Reading the interface of a minibinder for a DUF120 domain-containing protein

The starting design is a 71-residue minibinder whose three helices all touch the target, a DUF120 domain-containing protein from a Candidatus Bathyarchaeota archaeon.

Target sequence: MHFKYSRYTTLYGLIVSGRGVASKFTSYRWFKEFIRDRFGFTPTPGTLNILLAPRSSIILQKILSNPNLGVKLEPPEGFKPAVLFKASILGVPSALVHPIIEGRRIELAEFVSPVNFRRSFNLKDLTPILVQLDIDK

Starting design: MSAREKFEKLLKELKKLENEFSKKGSKKILKALEKVYKDISEVAKELKKSGDIDFMVNQLSKIQAEAEKEQ

In silico complex, binder last:
Amino acid sequence: MHFKYSRYTTLYGLIVSGRGVASKFTSYRWFKEFIRDRFGFTPTPGTLNILLAPRSSIILQKILSNPNLGVKLEPPEGFKPAVLFKASILGVPSALVHPIIEGRRIELAEFVSPVNFRRSFNLKDLTPILVQLDIDK
Amino acid sequence: MSAREKFEKLLKELKKLENEFSKKGSKKILKALEKVYKDISEVAKELKKSGDIDFMVNQLSKIQAEAEKEQ
């Protein structure tokens, strides 16, 4: 087993409903292949959307401001570029997907996962959720 | 106990269980997490009816700050 000395941070938030920008990516084969290749899982359709607590939003903003962090997604024509980070939610390998869009609210974070958390864990809107974010590549 | 007090108590329990799960994931801890998630979801529904999303997000920041000081 390979032990990793990567830097981890915990993000805190509330589960929210709504269509995010990254959720559109999840129905396409090119995106599923990208996630499988770079993150080691096949995402289910849709995203888990989280309204980040103010302290977590500040932490994520700092992480996103560092161009040396994250996995860059250069998509086909018609799609926005994104930066991604490895994450863990309830022990399930996941990924933060942050589309590069002018005016995007950082506190509205989108995650892809191999499971549908709402269904698999019966998670409802406004349920608190903790996300371990791996800021190492 | 008020909905706000229940939320605070359950959030502290959630943080504790998440910390234990991150150190050594087990089915027993995961089942405890699932129960806490179910309970806190019911309380969150009550707080939503009173229009108090700001209370919930501020409590998350507060408990996050406390966790960071304990590290």
């Amino acid at each position: 087993m390979h032990f990793k000395y990567s830097r981890y941070t915990t993000l805190y938030g509330l589960i929210v409903s709504g269509r995010g920008v990254a959720s559109k990516f999840t129905s396409y084969r090119w995106f599923k292949e990208f996630i499988r290749d770079r993150f080691g899982f096949t995402p289910t359709p849709g995203t888990l959307n989280i309204l980040l607590a103010p302290r977590s939003s500040i932490i994520l903003q700092k992480i996103l401001s560092n161009p040396n962090l994250g996995v860059k997604l250069e998509p086909p024509e018609g799609f926005k570029p994104a930066v991604l980070f490895k994450a863990s939610i309830l022990g399930v390998p996941s990924a933060l997907v942050h589309p590069i869009i002018e005016g995007r609210r950082i506190e509205l974070a989108e995650f892809v996962s191999p499971v549908n958390f709402r269904r698999s864990f019966n998670l409802k809107d406004l349920t608190p959720i903790l996300v371990q974010l791996d800021i190492d590549k | 106990m008020s909905a706000r007090e229940k939320f605070e108590k359950l959030l502290k329990e959630l943080k504790k269980l998440e910390n234990e799960f991150s150190k050594k994931g087990s089915k027993k801890i995961l089942k405890a997490l699932e129960k806490v998630y179910k309970d806190i979801s019911e309380v969150a529904k009550e707080l939503k009816k009173s229009g108090d999303i700001d209370f919930m997000v501020n409590q998350l920041s507060k408990i996050q700050a406390e966790a960071e000081k304990e590290q």

Helix 1 lies across the target's P128 and L130 and reaches its loop at L90 and G91. Helix 2 runs from the target's L90 and F121 to the strand holding L126 and T127. Helix 3 covers the target's strand from Y12 to L14 and its helical stretch from P54 to S56. All structures and effects here come from computer prediction, and none has been confirmed by experiment. Each variant is compared with the parent, the best design up to that point.

What does K to D at position 15, in helix 1, do?

Result: The edit is predicted to weaken binding sharply. The binder's K15 only grazes the target's Y12 and L130, yet with aspartate the complex cannot be modelled reliably. Such light contacts do not explain the loss, though the charge reversal may matter. Lysine stays.

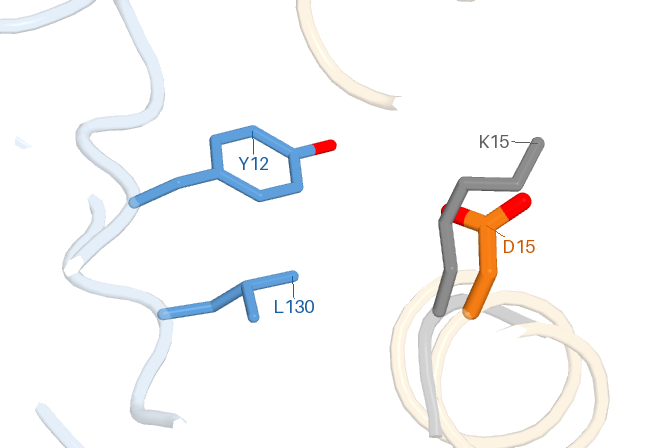
K to D at position 15 near the target's Y12 and L130, laid onto the parent's pose, with the old side chain gray, the new one orange and target residues blue. The close-ups each come from a single predicted structure, whose polar contacts are dashed; the text goes by what most predictions agree on, which may be fewer bonds.

How does S to M at position 61, in helix 3, fare?

Result: This variant is expected to be a much weaker binder. The binder's S61 hydrogen bonds to the backbone of the target's R55. Methionine is longer and lacks the hydroxyl, which may be why no dependable pose emerges. The parent stands.

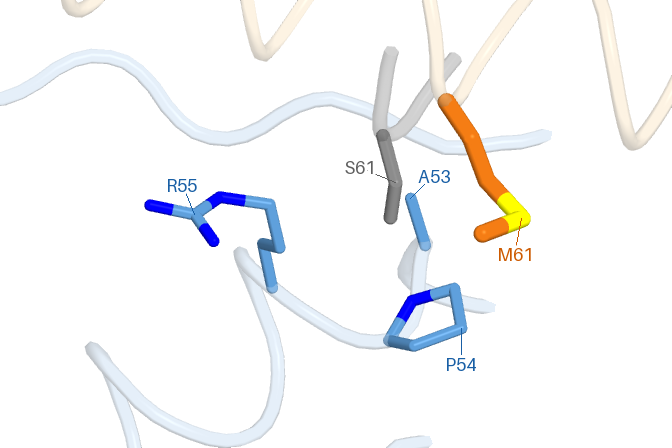
S to M at position 61, beside the target's A53, P54 and R55.

What about S to L at position 61?

Result: Leucine is computed to be highly unfavorable, and the binder's placement is again uncertain. Like methionine, it offers no polar group to the backbone of the target's R55, suggesting that a bulky, greasy side chain is out of place here. Serine remains.

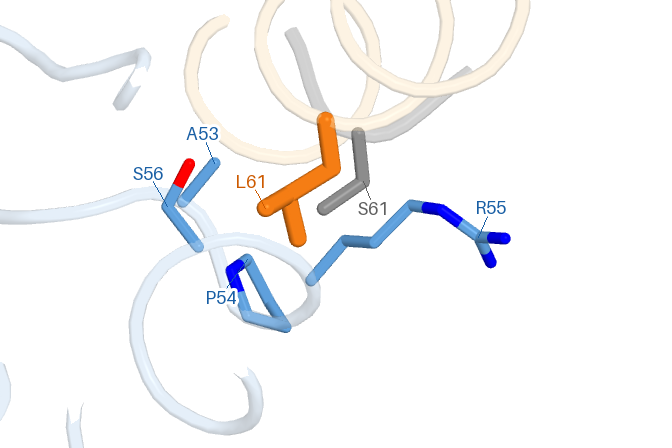
S to L at position 61, laid onto the parent's pose near the target's P54, R55 and S56.

What follows from Q to H at position 64, in helix 3?

Result: The edit is expected to reduce affinity greatly. The binder's Q64 nestles against the target's Y12, R55 and S56, hydrogen bonding to the backbone of T10 and to both the backbone and side chain of S56. Histidine yields no trustworthy pose, perhaps because its rigid ring fits this space poorly, and is dropped.

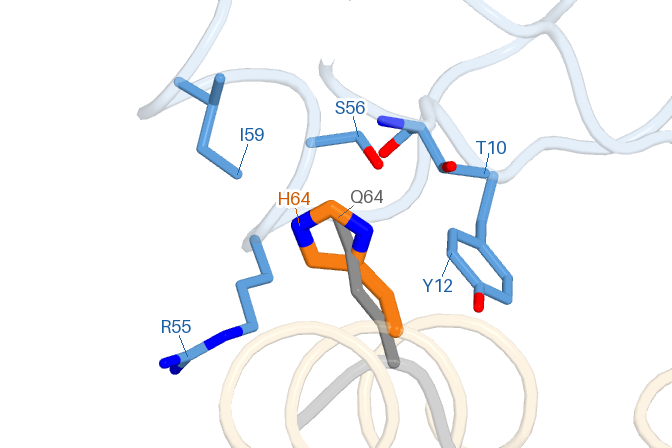
Q to H at position 64, laid onto the parent's pose among the target's T10, Y12, R55 and S56.

How does helix 3 take L to Q at position 60?

Result: Glutamine is predicted to diminish binding severely. The binder's L60 rests on the target's G13 and L14, and without it the complex has no convincing arrangement. Glycine leaves room for a neighbor to press close, and a polar amide probably fills that spot less well than a hydrocarbon. Leucine is retained.

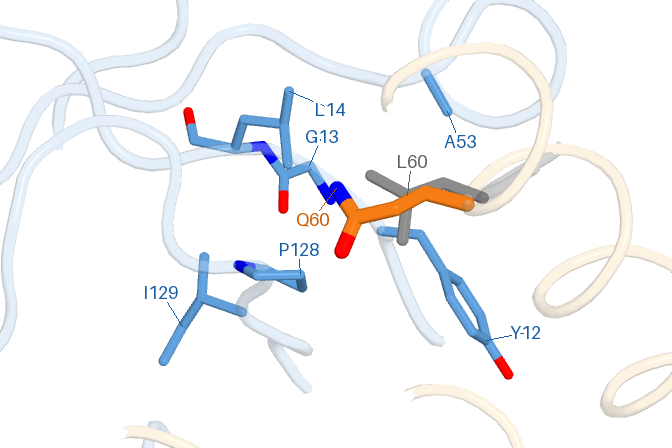
L to Q at position 60, laid onto the parent's pose near the target's Y12, G13, L14 and P128.

What happens with E to K at position 68, near the end of helix 3?

Result: A much weaker binder is expected. The binder's E68 lies against the target's R55 and forms a salt bridge with it. Lysine would set one positive charge beside another, a likely reason that the variant finds no reliable pose. Glutamate stays.

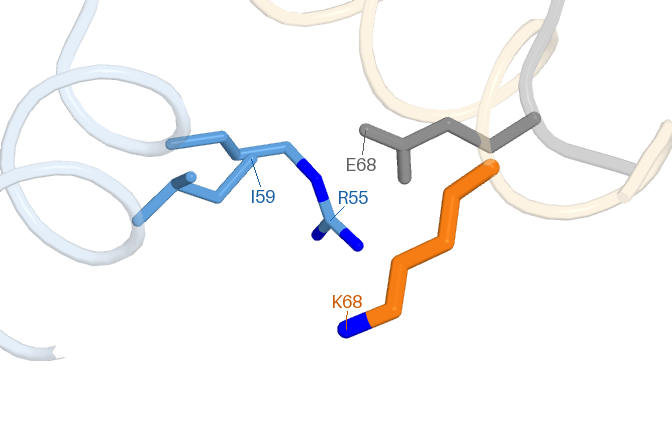
E to K at position 68, with the target's R55 and I59.

What comes of E to I at position 34, in helix 2?

Result: The edit is predicted to boost binding. Both side chains touch the target's F121, so the partner is unchanged. A compact hydrocarbon plausibly suits that aromatic ring better than a carboxylate, which is costly to shield from water. This variant becomes the parent.

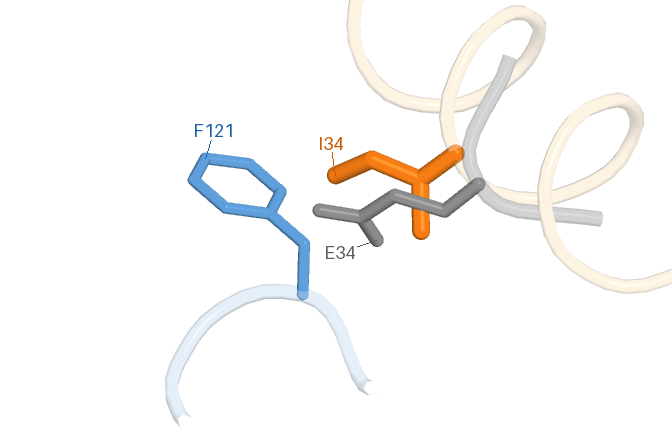
E to I at position 34, next to the target's F121.

And I to Y at position 34?

Result: Tyrosine is computed to be unfavorable. It keeps the target's F121 and adds L90, but the binder's F21 loses L90, its Y37 loses L123, and its S61 loses the hydrogen bond to R55. The large ring may gain its contact by unsettling the rest of the interface. Isoleucine is kept.

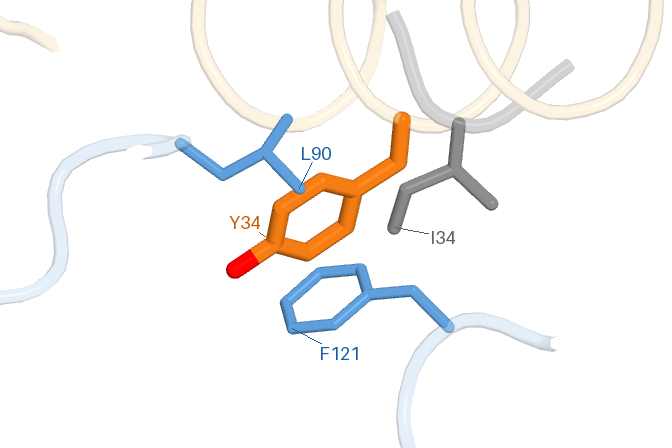
I to Y at position 34, with the target's L90 and F121.

What is the effect of Y to Q at position 37, in helix 2?

Result: This edit is expected to enhance affinity. The binder's Y37 leans on the target's L90, L123, T127 and I129. Glutamine keeps L123 and T127 and hydrogen bonds to the backbone of P128. Meanwhile the binder's L30 and I34 reach the target's L90, and its V57 reaches L51, although its S41, M56 and I63 lose contacts. The slimmer amide may help by satisfying a backbone group and letting the helix resettle. Q37 is carried forward.

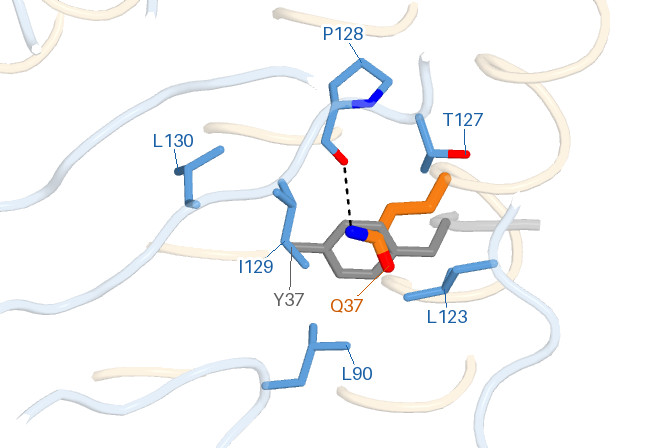
Y to Q at position 37, among the target's L90, L123, T127, P128 and I129.

How does S to D at position 61 compare?

Result: Aspartate is predicted to strengthen binding. It preserves the hydrogen bond to the backbone of the target's R55 and also settles against P54 and R55. The binder's E18 picks up the target's Q132, while some hydrophobic contacts of helix 1 lapse. Unlike methionine and leucine, aspartate is short and polar, and its charge probably suits the neighboring arginine. The parent now includes D61.

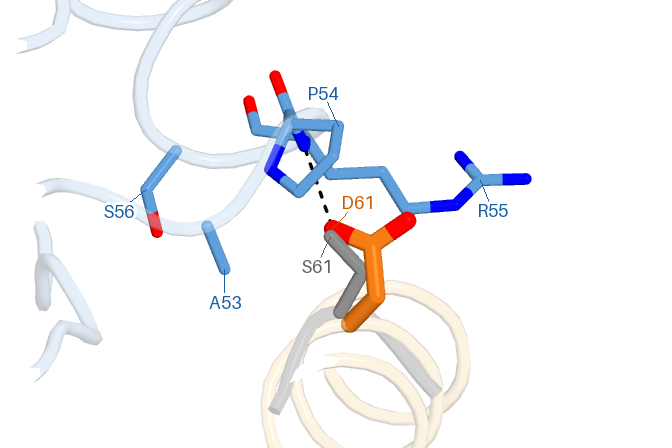
S to D at position 61, beside the target's P54, R55 and S56.

What does K to W at position 48, in helix 2, bring?

Result: Tryptophan is computed to be strongly unfavorable. It touches the target's L126 just as lysine does, but the binder's I53 loses its own contact with that leucine. The bulky ring may crowd out a useful neighbor, and a new contact between the binder's L60 and the target's A53 does not compensate. The edit is discarded.

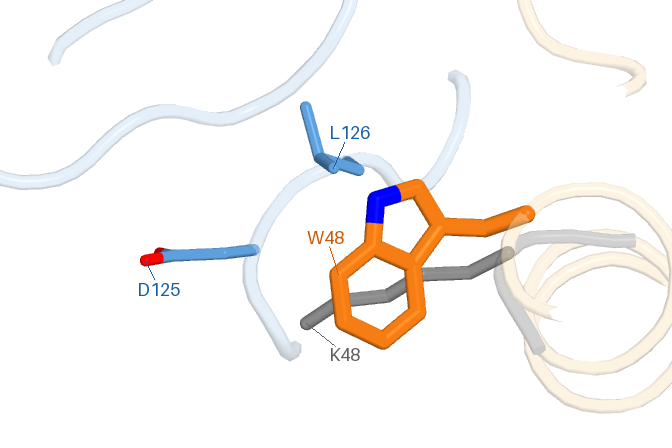
K to W at position 48, near the target's D125 and L126.

What about A to L at position 44, also in helix 2?

Result: The variant is expected to be a weaker binder. In the current parent, A44 sits against the target's P128, whereas leucine meets T127. Contacts shift widely: the binder's L11, M56 and Q64 gain some, while its E18, Q37 and I63 lose the target's Q132, L90 and Y12, respectively. The larger side chain seems to disturb a close fit, and alanine remains.

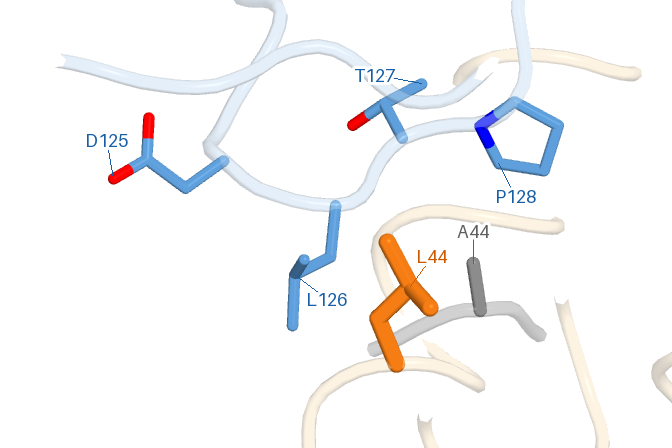
A to L at position 44, along the target's L126, T127 and P128.

How does I to M at position 34 turn out?

Result: Methionine is predicted to diminish binding. Like tyrosine, it spans the target's L90 and F121, and here the binder's E18 loses the target's Q132. Both longer replacements trail isoleucine, so a compact shape may count for more than extra reach. I34 stays.

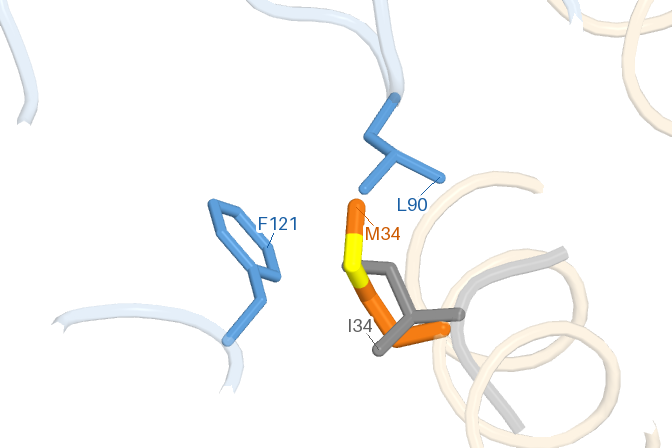
I to M at position 34, with the target's L90 and F121.

What happens with Q to A at position 64?

Result: Alanine is computed to be favorable. In this parent, the binder's Q64 no longer makes its original hydrogen bonds and simply touches the target's Y12, R55 and I59. Alanine keeps Y12 and R55. The binder's L60 gains the target's P128, its A67 gains Y12 and its E68 gains I59, though its D61 lies less closely against R55. Removing bulk probably lets helix 3 sit more snugly. A64 joins the parent.

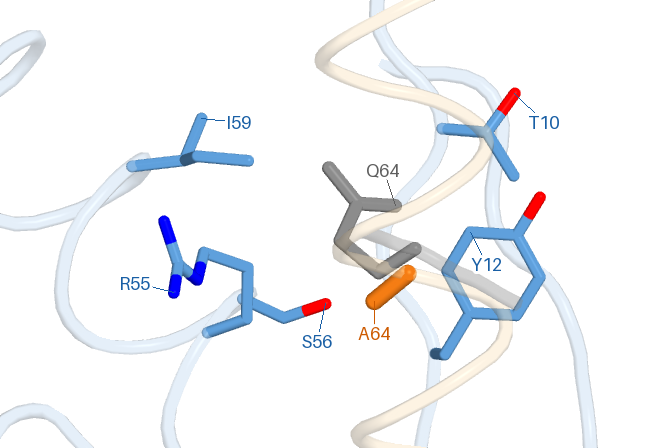
Q to A at position 64, among the target's Y12, R55 and I59.

What follows from V to L at position 57, in helix 3?

Result: The edit is expected to reduce affinity substantially. The binder's V57 only brushes the target's L14 and P54, and leucine presses more firmly on that L14. However, the contacts just gained by the binder's L60, A67 and E68 all disappear, as if the added bulk props the helix away. Valine is retained.

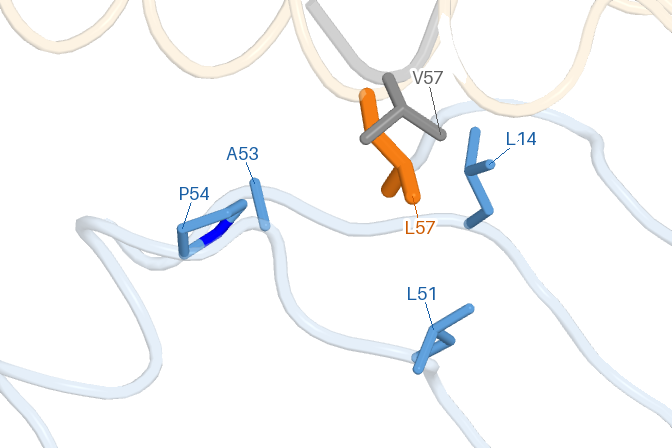
V to L at position 57, near the target's L14, L51, A53 and P54.

What does A to K at position 64 do?

Result: Binding is predicted to weaken greatly. Lysine keeps the target's Y12 and R55 and adds a hydrogen bond to the backbone of T10, but the binder's A67 loses Y12 and its E68 loses I59. As with histidine, size is a likely problem, here compounded by a positive charge near the target's R55. Alanine stays.

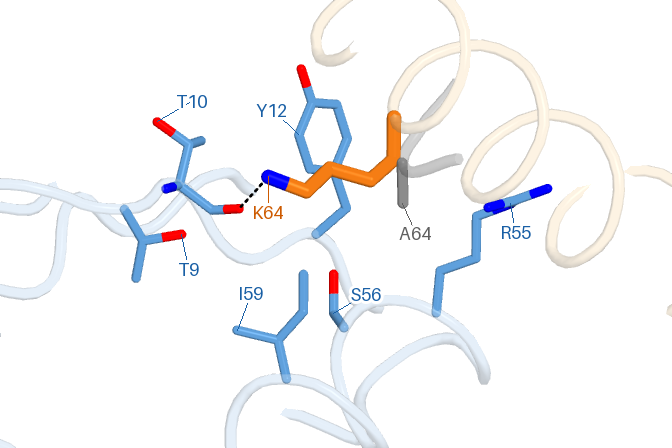
A to K at position 64, among the target's T10, Y12, R55 and I59.

How does K to G at position 48 fare?

Result: Predicted binding is essentially unchanged. Glycine gives up the contact with the target's L126, and the binder's E68 slips off I59. Taken with tryptophan, this suggests that the lysine contributes little and that excess bulk is the greater risk. The parent keeps K48.

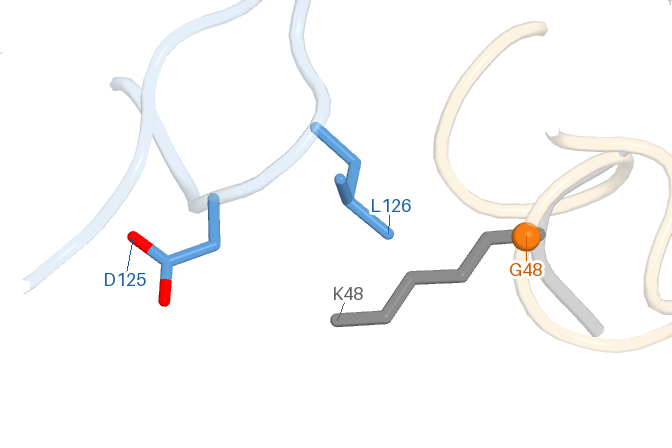
K to G at position 48, near the target's D125 and L126.

What comes of L to R at position 30, in helix 2?

Result: The edit is computed to be about neutral. The binder's L30 skims the target's L90 and G91, while arginine lies against G91 and hydrogen bonds to the backbone of L90. At this probably exposed edge, the new bond may merely replace one with water. Leucine remains.

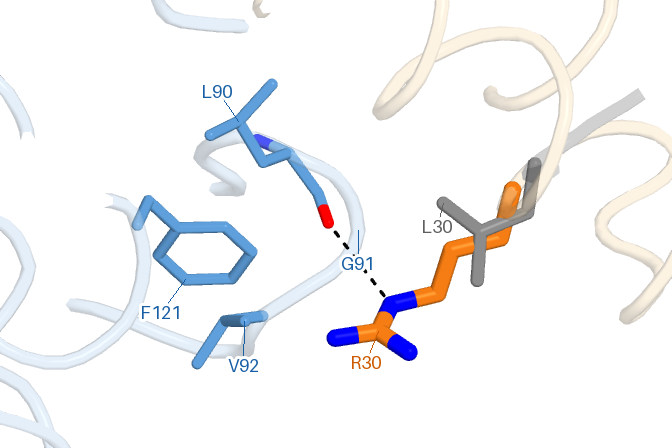
L to R at position 30, by the target's L90, G91 and V92.

The best design overall carries E to I at position 34, Y to Q at position 37, S to D at position 61 and Q to A at position 64. It has a confidently modelled interface and is expected to be a much stronger binder than the starting design.

Final design: MSAREKFEKLLKELKKLENEFSKKGSKKILKALIKVQKDISEVAKELKKSGDIDFMVNQLDKIAAEAEKEQ

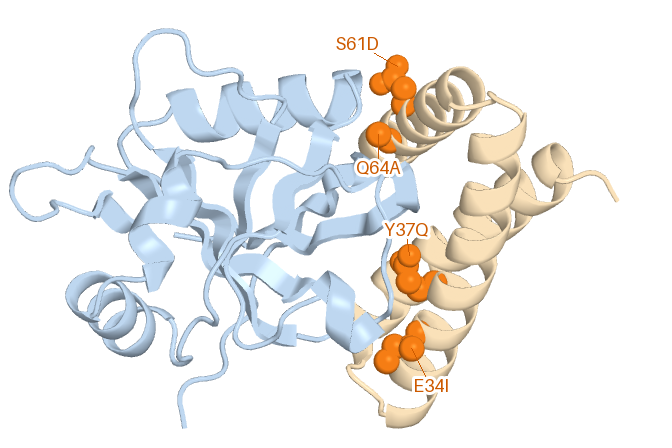
The final complex, with the target pale blue, the binder pale orange and the side chains that differ from the start as orange spheres.

What, then, does this target want? Around its P54 and R55, the predictions favor acidic partners: aspartate at binder position 61 to bond with the backbone, and glutamate at 68 for the salt bridge. Over its Y12, G13 and L14, they favor leucine at 60 and a small alanine at 64. Its F121 is best matched by a compact hydrophobic isoleucine at 34, and the backbone of its P128 by glutamine at 37. The binder's F7, L14, E18, F21, L33, I40 and I53 also form part of the modelled interface, though their preferences are untested.

The predictions argue against added bulk at binder positions 44, 48, 57 and 64, longer replacements for isoleucine at 34, large hydrophobic residues at 61, a polar amide at 60, aspartate at 15 and positive charge beside the target's R55. Arginine at 30 and glycine at 48 are tolerated without benefit. Above all, they favor side chains that let the helices sit together on the target, since an extra local contact often comes with losses elsewhere.